Designing an antibody Fv against a Streptomyces acyl carrier protein

The target is an acyl carrier protein from Streptomyces: MDRVQITETVRECVTELIGTTAFSDDDLLADHGLDSLAGVELTLNLEDRFDITFGDDELSFEHFSKVDTIVGLIEAKLGRTVPG

The starting Fv, numbered sequentially along each chain, is: VH: QVQLVQSGAEVKKPGASVKLSCKASGFTFTKYYISWVRQAPGQGLEWMGEIDPGDGDTNYAQKFQGRVTITADTSTSTAYMELSSLRSEDTAVYYCARRRPPVTSGWYKWAYNPFRSWGQGTLVTVSS VL: DIQMTQSPSSLSASVGDKVTITCHASQGIDNALAWYQQKPGKAPKPLIYAAVILQSGVPSRFSGGGSGADYTLTISSLQPEDFATYYCQQGYSSPFTFGQGTKVEIK

Structure prediction before any mutation:
Amino acid sequence: MDRVQITETVRECVTELIGTTAFSDDDLLADHGLDSLAGVELTLNLEDRFDITFGDDELSFEHFSKVDTIVGLIEAKLGRTVPG
Amino acid sequence: QVQLVQSGAEVKKPGASVKLSCKASGFTFTKYYISWVRQAPGQGLEWMGEIDPGDGDTNYAQKFQGRVTITADTSTSTAYMELSSLRSEDTAVYYCARRRPPVTSGWYKWAYNPFRSWGQGTLVTVSS
Amino acid sequence: DIQMTQSPSSLSASVGDKVTITCHASQGIDNALAWYQQKPGKAPKPLIYAAVILQSGVPSRFSGGGSGADYTLTISSLQPEDFATYYCQQGYSSPFTFGQGTKVEIK
Repeated sequence: MDRVQITETVRECVTELIGTTAFSDDDLLADHGLDSLAGVELTLNLEDRFDITFGDDELSFEHFSKVDTIVGLIEAKLGRTVPG
Repeated sequence: QVQLVQSGAEVKKPGASVKLSCKASGFTFTKYYISWVRQAPGQGLEWMGEIDPGDGDTNYAQKFQGRVTITADTSTSTAYMELSSLRSEDTAVYYCARRRPPVTSGWYKWAYNPFRSWGQGTLVTVSS
Repeated sequence: DIQMTQSPSSLSASVGDKVTITCHASQGIDNALAWYQQKPGKAPKPLIYAAVILQSGVPSRFSGGGSGADYTLTISSLQPEDFATYYCQQGYSSPFTFGQGTKVEIK
């Protein structure tokens, strides 16, 4: 998948949790109502959508703070796994 | 999408064995545990055991130790549960469910222990 | 084994009522608590995990609470589609035991 498709999927997952599309990819998601508990649900949804597993060192507030940061992490993980 | 599709209903006599299947799709089979949970008619849910398909490691509830065998075939992404020496009280719907291995440390270690995905269930009837 | 006890075993309530179901563990389980909804003939549907985290797609009228050994599921305004049996489950240690269930009847 290319970065545009990854971004679209990440934005869908975020929208499902916060109920709005009114955020940019470089916004802090906490400012749009994504609290730390919803962040956990976001990580599980992303694991299912991309068939990836986030490791202990990847599950941090910094990595899941913005759409752009999340997309970058997913791109790296898809590059480390066999491409589909 | 994540799916667990189970084998069809079984009718067995007491003393027989039954082997049920749970075919996984939509995820990497070796990354998640597969649990088996049963529900007798009109009764609650009972966890039986689980397997890590990645290494074949199993964990069984003491009640079923010695009668249950859970296996996995990674080439077909299929988990199996075999229950031997069947009795009438083994009549139940048997579910498989996917469990993410827990995160060992960090931000949300407790959050990765839910059964988010379940198979449709398989009715096993044990009668004379 | 950790014993899970739900209360009440059954209840009847009207559409719009607030419903609270409790779940007691025989020891502390450190918020490793999930809630499921089950309708006749269907597999359990996950609602809440980690005592408080709402699964995606579950209506916001469902919420979880509690800590230690005592937990709650709350439905803030009961809807007709909420007729079901509800189960808690501890995920703290195997065997991952369930409560006996609470049947919720509308009206």

Every structure here, and every gain or loss in binding, is a computed estimate rather than a measurement.

What is your verdict on VH R100L with VH Y112S: a help, a hindrance, or neither? A large predicted hindrance, with no reliable binding pose. In CDR-H3, R100 forms a salt bridge with target E47 and hydrogen-bonds to the target's F54 backbone, while Y112 hydrogen-bonds to target T43 and rests against L44 and L59. Leucine cannot make those polar bonds, and serine offers little hydrophobic surface. The starting design remains the running best.

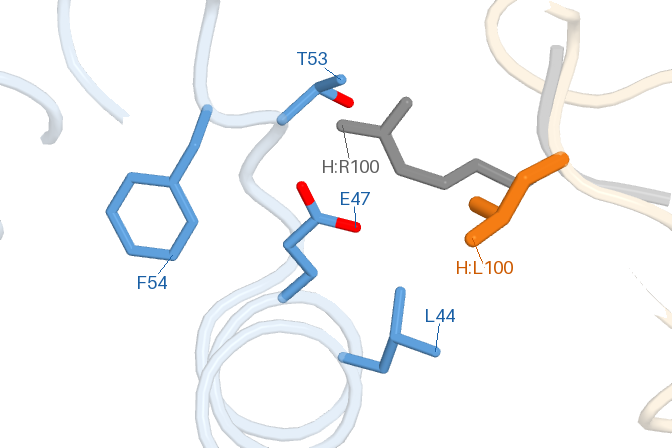
VH R100L, overlaid on the earlier pose near target E47 and F54, with the old side chain gray, the new one orange and target residues blue. Each close-up shows one of several predicted models, with close polar atoms joined by dashes; only those that persist from model to model count as bonds in the text.

How would you summarise the effect of VH Y32F with VL S56I? Reduced predicted binding. Y32, in CDR-H1, only grazes the target, and phenylalanine finds no lasting contact. In CDR-L2, isoleucine keeps the backbone bond to target E41 and reaches E16 and L17, but lacks serine's hydroxyl for bonding to E41 and N45. Hydrophobic contact seems a poor substitute here.

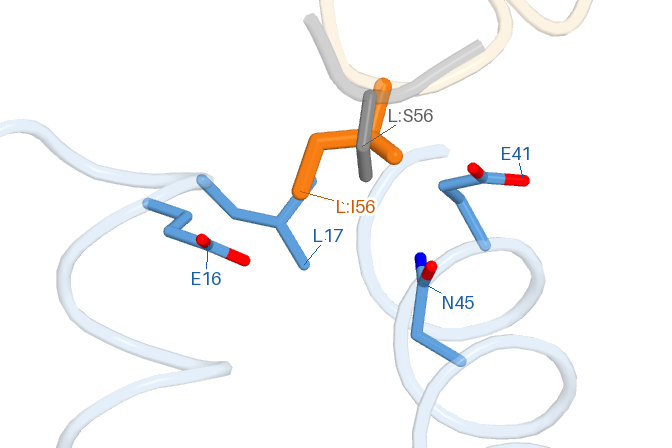
VL S56I beside target E16, L17, E41 and N45.

Does VH Y32V with VH R116V undermine what the running best already does well? Yes, severely, and the prediction settles on no dependable pose. R116, at the end of CDR-H3, pairs with target E41, hydrogen-bonds to N45 and lies against L44. Valine has neither its charge nor its reach, which probably matters more than losing Y32's faint contacts.

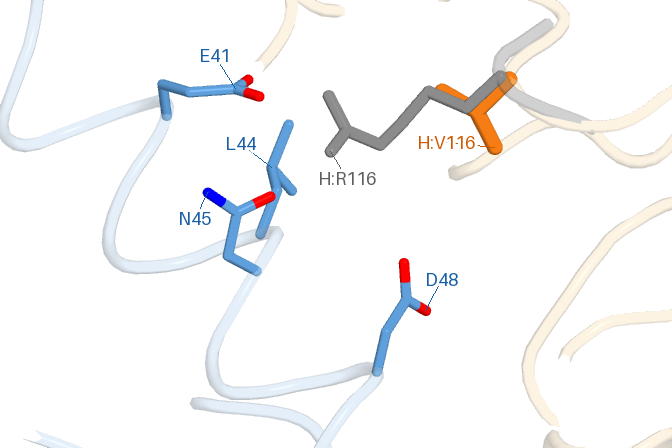
VH R116V, overlaid on the earlier pose near target E41, L44 and N45.

Is VH Y108F with VL V52I likely to strengthen binding? Yes, the prediction improves. In CDR-H3, phenylalanine gives up tyrosine's contact with target S36, hydrogen bond included, but stays against V40. In CDR-L2, isoleucine meets target L37 as valine does. Both may suit this hydrophobic stretch of helix, though no new contact explains the gain. The running best now carries both.

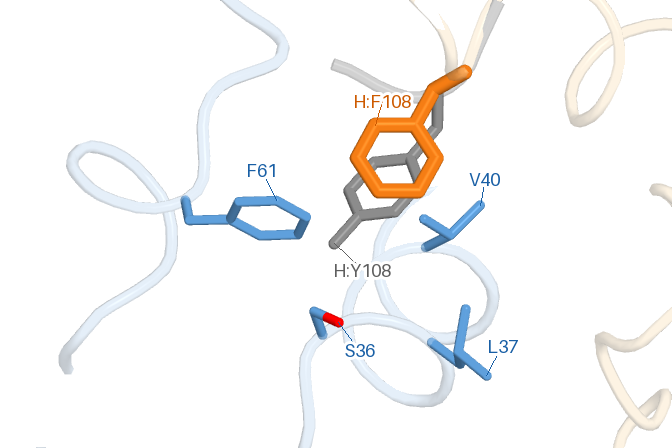
VH Y108F near target S36, L37 and V40.

Would you call VH R116Q with VL Y49H a help, a hindrance, or neither? A major predicted hindrance, leaving the pose uncertain. R116 and the framework residue Y49 both engage target E41 and L44. Glutamine cannot form the salt bridge, and histidine is shorter and less hydrophobic than tyrosine, so the pair probably loosens one patch from two sides.

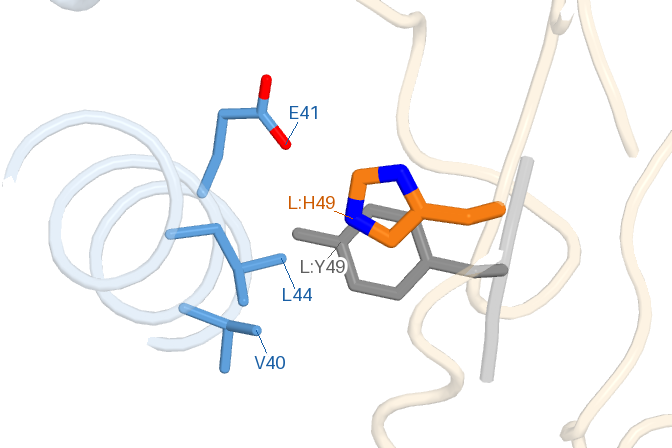
VL Y49H near target V40, E41 and L44.

What do VH F29I, K31N, T104Q and P114N together do to binding? They are predicted to enhance it. In CDR-H1, N31 trades lysine's hydrogen bond to the target's D51 backbone for contact with T53, which VH Y32 now also meets. In CDR-H3, Q104 keeps the backbone bond to target D56, while its side chain rests against it instead of bonding. Neither I29 nor N114 touches the target steadily, so they may affect loop shape. The credit cannot be divided, and all four join the running best.

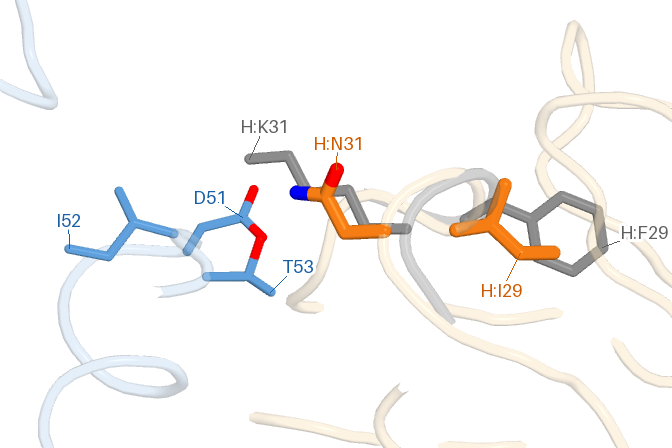
VH K31N and F29I near target D51, I52 and T53.

Does VH R98M with VL L54F undercut the running best? Yes, predicted binding falls sharply, and no trustworthy pose emerges. R98, at the base of CDR-H3, forms a salt bridge with target D48 that neutral methionine cannot replace. L54, in CDR-L2, only brushes target E41, so the lost charge is the likelier cause.

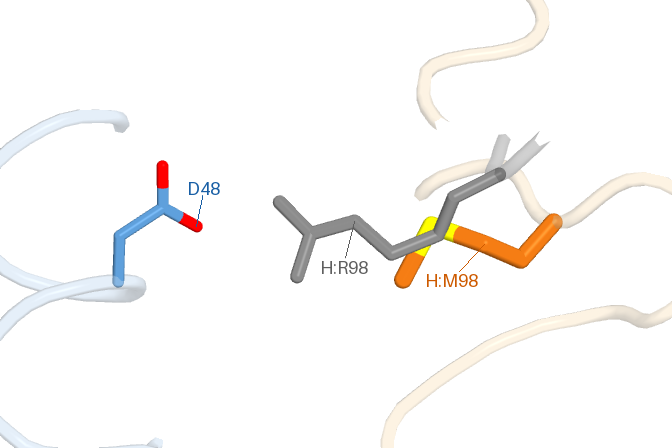
VH R98M near target D48.

Is VH Q104D with VH F108V likely to tighten binding? Yes, that is the prediction. Valine keeps phenylalanine's contacts with target V40 and L59 but releases T43, which VH W107 now touches. A smaller neighbour may let the tryptophan settle better. D104 keeps the backbone bond to target D56 but brings two negative charges close, so the gain may come despite it. Both mutations enter the running best.

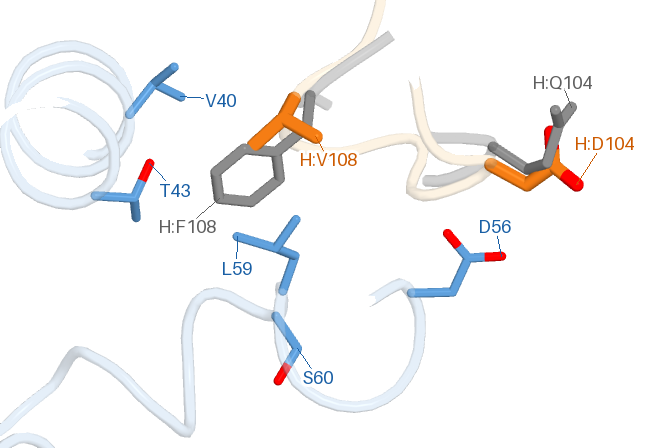
VH F108V and Q104D near target V40, T43, D56 and L59.

How do you judge VH R100F with VH A111F: help, hindrance, or neither? A large predicted hindrance, without a credible pose. Phenylalanine at 100 cannot reproduce arginine's bonds to target E47 and F54. A111, also in CDR-H3, sits lightly by target V40 and L44, where a ring may not fit.

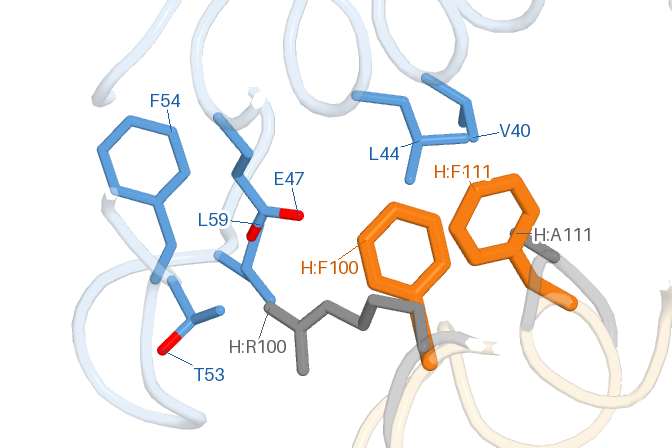
VH R100F and A111F, overlaid on the earlier pose near target V40, L44, E47 and F54.

How would you sum up VH T28F with VH R100K? Greatly reduced predicted binding. In CDR-H1, F28 keeps the backbone bond to target D51 and reaches P83 and G84, but loses threonine's side-chain bond to D51. Lysine pairs with target E47 and D48, yet drops the bond to the F54 backbone. Positive charge alone may be insufficient at 100, though either mutation could be responsible.

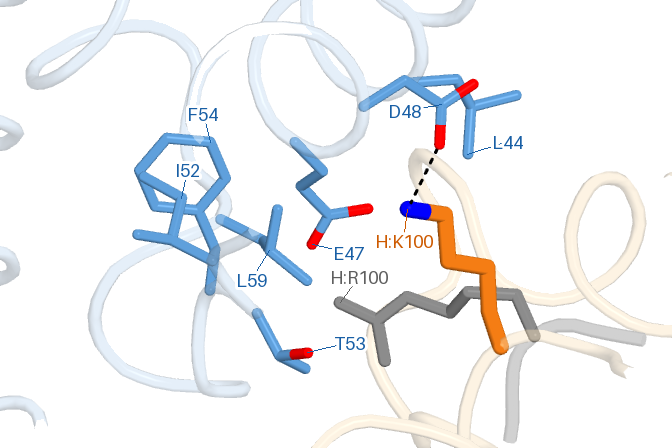
VH R100K near target E47, D48 and F54.

Do VH N31K, V108F and N114P with VL I52V undermine the running best? Yes, they are predicted to. Each restores an earlier residue. K31 returns from target T53 to the D51 backbone, V52 still meets target L37, and P114 makes no steady contact. F108 regains target T43, while VH W107 loses both that contact and a hydrogen bond to target S36. This fits the idea that a ring at 108 competes with the tryptophan.

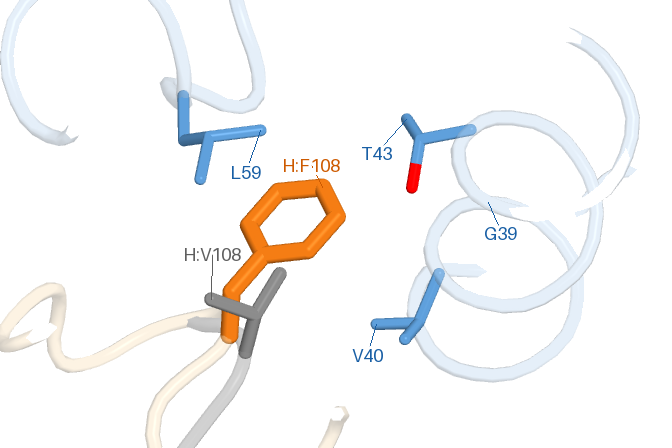
VH V108F near target V40, T43 and L59.

Is VH R100W with VL L54V likely to strengthen binding? No, it probably weakens it greatly, and the pose is unresolved. Tryptophan can donate a hydrogen bond but has no charge to offer target E47. Since L54 hardly meets target E41, losing the arginine is the more plausible explanation.

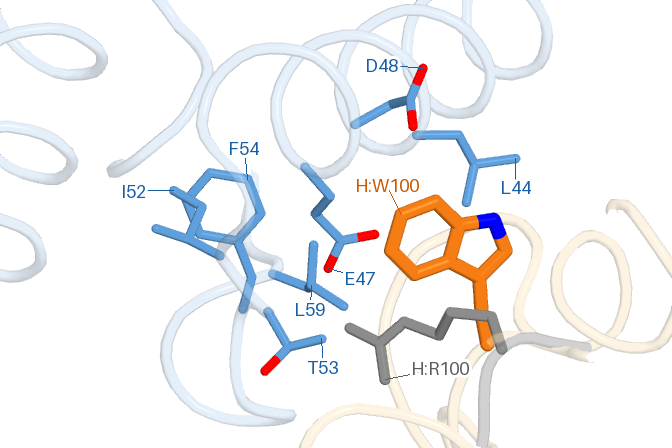
VH R100W near target E47, T53 and F54.

What is your call on VH V108L with VL S56K: help, hindrance, or neither? A severe predicted hindrance. Leucine shifts from valine's partners, target V40 and L59, to T43 and L44. Lysine gains a salt bridge with target E16, but approaches the positive R49 and abandons serine's bonds to E41 and N45. The new ion pair apparently cannot offset these disruptions.

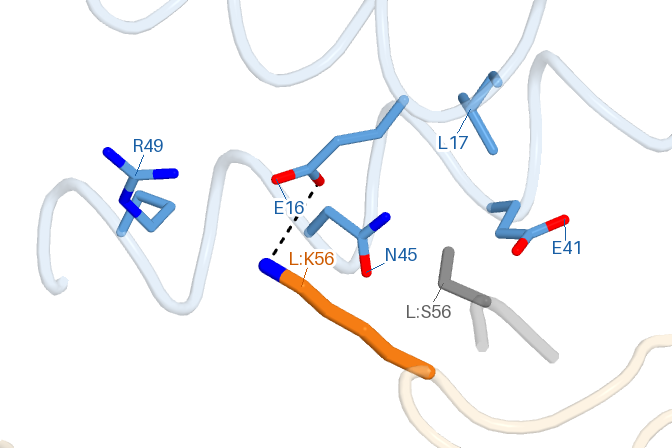
VL S56K near target E16, E41, N45 and R49.

What is the consequence of VH T28D with VL S56A? Much weaker predicted binding. Both keep their backbone bonds, to target D51 and E41 respectively, but lose the bonds their hydroxyls make to target D51, E41 and N45. Aspartate also places an acid near an acid. Small hydrogen-bond donors seem valuable at one or both sites.

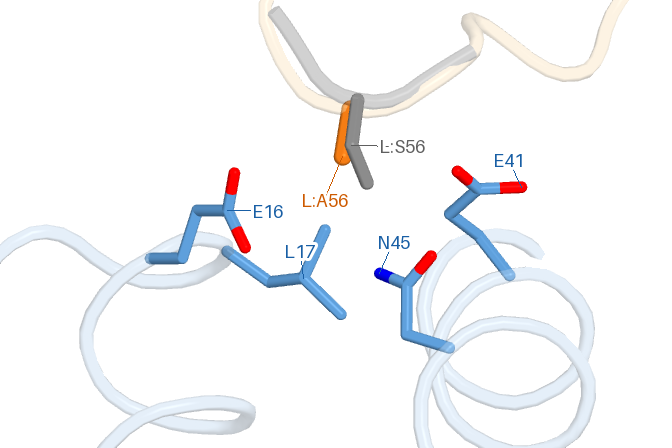
VL S56A near target E16, E41 and N45.

Do VH N31L and R100Y with VL I53V and S56Y erode the running best? Yes, heavily, and no convincing pose is predicted. R100Y removes the charge facing target E47, and S56Y puts a bulky ring where serine bonds to target E41 and N45. N31L alters the residue against target T53, while I53V shortens the CDR-L2 side chain covering target L37 and V40. Their separate effects are unknown.

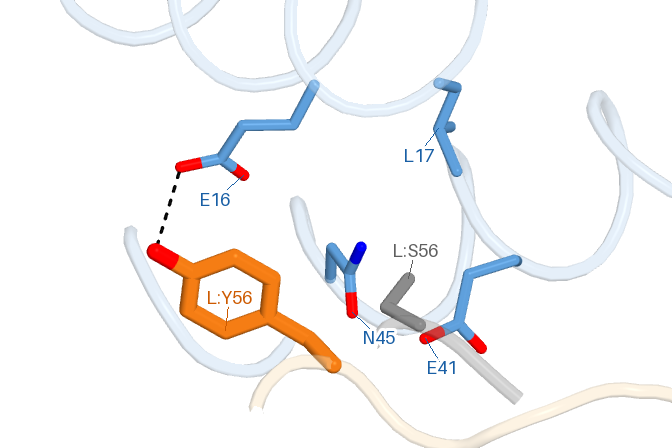
VL S56Y near target E16, L17, E41 and N45.

Is VH V108Y with VH N114P likely to improve binding? No, it probably weakens it. Tyrosine meets target V40 and L59 as valine does, and proline just grazes target L44. However, VH W107 loses both hydrogen bonds to target S36. A ring at 108 again coincides with a disturbed tryptophan, but proline returns on both occasions and could contribute.

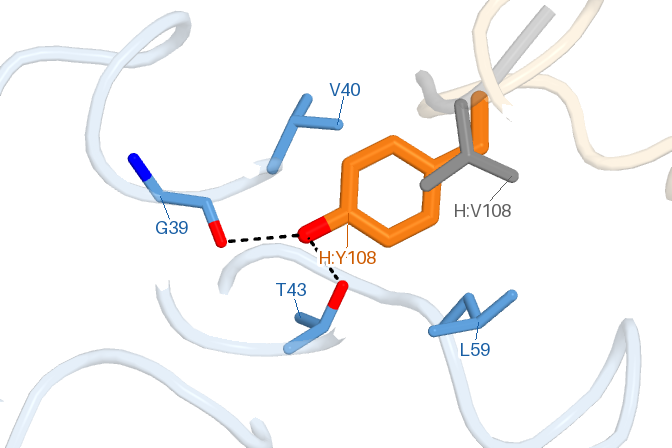
VH V108Y near target V40, T43 and L59.

Are VH T28N, R100K and Y112D with VL S56A a help, a hindrance, or neither? A large predicted hindrance, with no secure pose. The mutations replace the hydroxyls that bond to target D51, E41 and N45, along with the arginine linking target E47 and F54. Y112D also puts a charge where a ring covers the hydrophobic target L44. Any of these could matter.

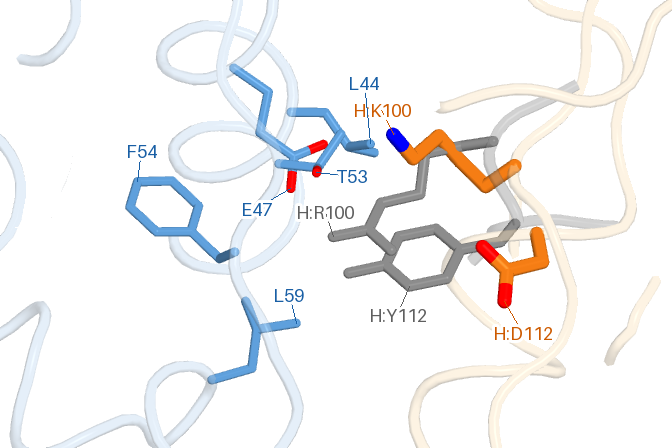
VH R100K and Y112D, overlaid on the earlier pose near target L44, E47 and F54.

How would you summarise VH R98P, D104N, W107Y and Y112I together? Sharply reduced predicted binding. Proline loses the salt bridge to target D48, although VH R116 picks one up. Y107 hydrogen-bonds to target G39 and T43 but loses tryptophan's hold on S36 and F64. I112 still meets target L44, and N104 keeps its backbone bond to target D56 without the charge repulsion. That relief is apparently outweighed, probably by the losses at 98 and 107.

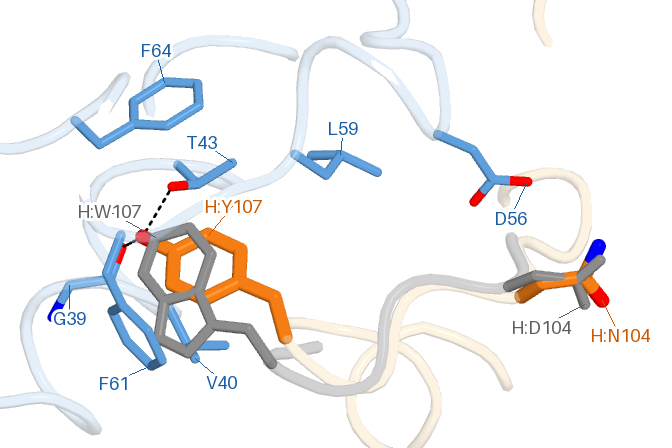
VH W107Y and D104N near target G39, T43, D56 and F64.

The best design overall carries VH F29I, K31N, T104D, Y108V and P114N with VL V52I. It is predicted to bind far better than the start, with a confidently modelled interface.

Its sequence is: VH: QVQLVQSGAEVKKPGASVKLSCKASGFTITNYYISWVRQAPGQGLEWMGEIDPGDGDTNYAQKFQGRVTITADTSTSTAYMELSSLRSEDTAVYYCARRRPPVDSGWVKWAYNNFRSWGQGTLVTVSS VL: DIQMTQSPSSLSASVGDKVTITCHASQGIDNALAWYQQKPGKAPKPLIYAAIILQSGVPSRFSGGGSGADYTLTISSLQPEDFATYYCQQGYSSPFTFGQGTKVEIK

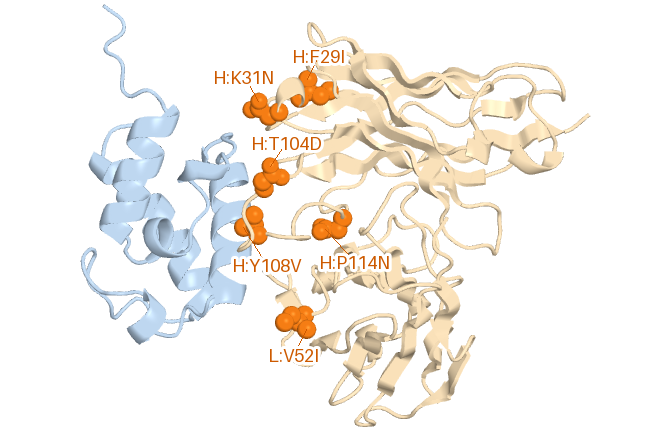
The final complex, with the target pale blue, the Fv pale orange and side chains that differ from the start as orange spheres.

What does this target want from a binder? Mutations always come in groups here, so individual preferences are inferences. For its acidic residues, the predictions favor arginines at VH 98, 100 and 116, facing target D48, E47 and E41. They also favor small hydroxyl side chains at VH 28, for target D51, and VL 56, for target E41 and N45, with VL Y49 supporting the hold on E41.

On the hydrophobic surface, they favor tryptophan at VH 107, spanning target S36, V40, L59, F61 and F64, beside a compact valine at VH 108. VH Y112 covers target L44, and isoleucines at VL 52 and 53 cover target L37. At the loops, VH N31 meets target T53, while VH 104 bonds to target D56 through its backbone and tolerates several side chains.

The predictions discourage replacing those arginines, even with lysine at VH 100, removing the hydroxyls at VH 28 and VL 56, or enlarging VH 108. They favor preserving the polar anchors while refining the fit around them.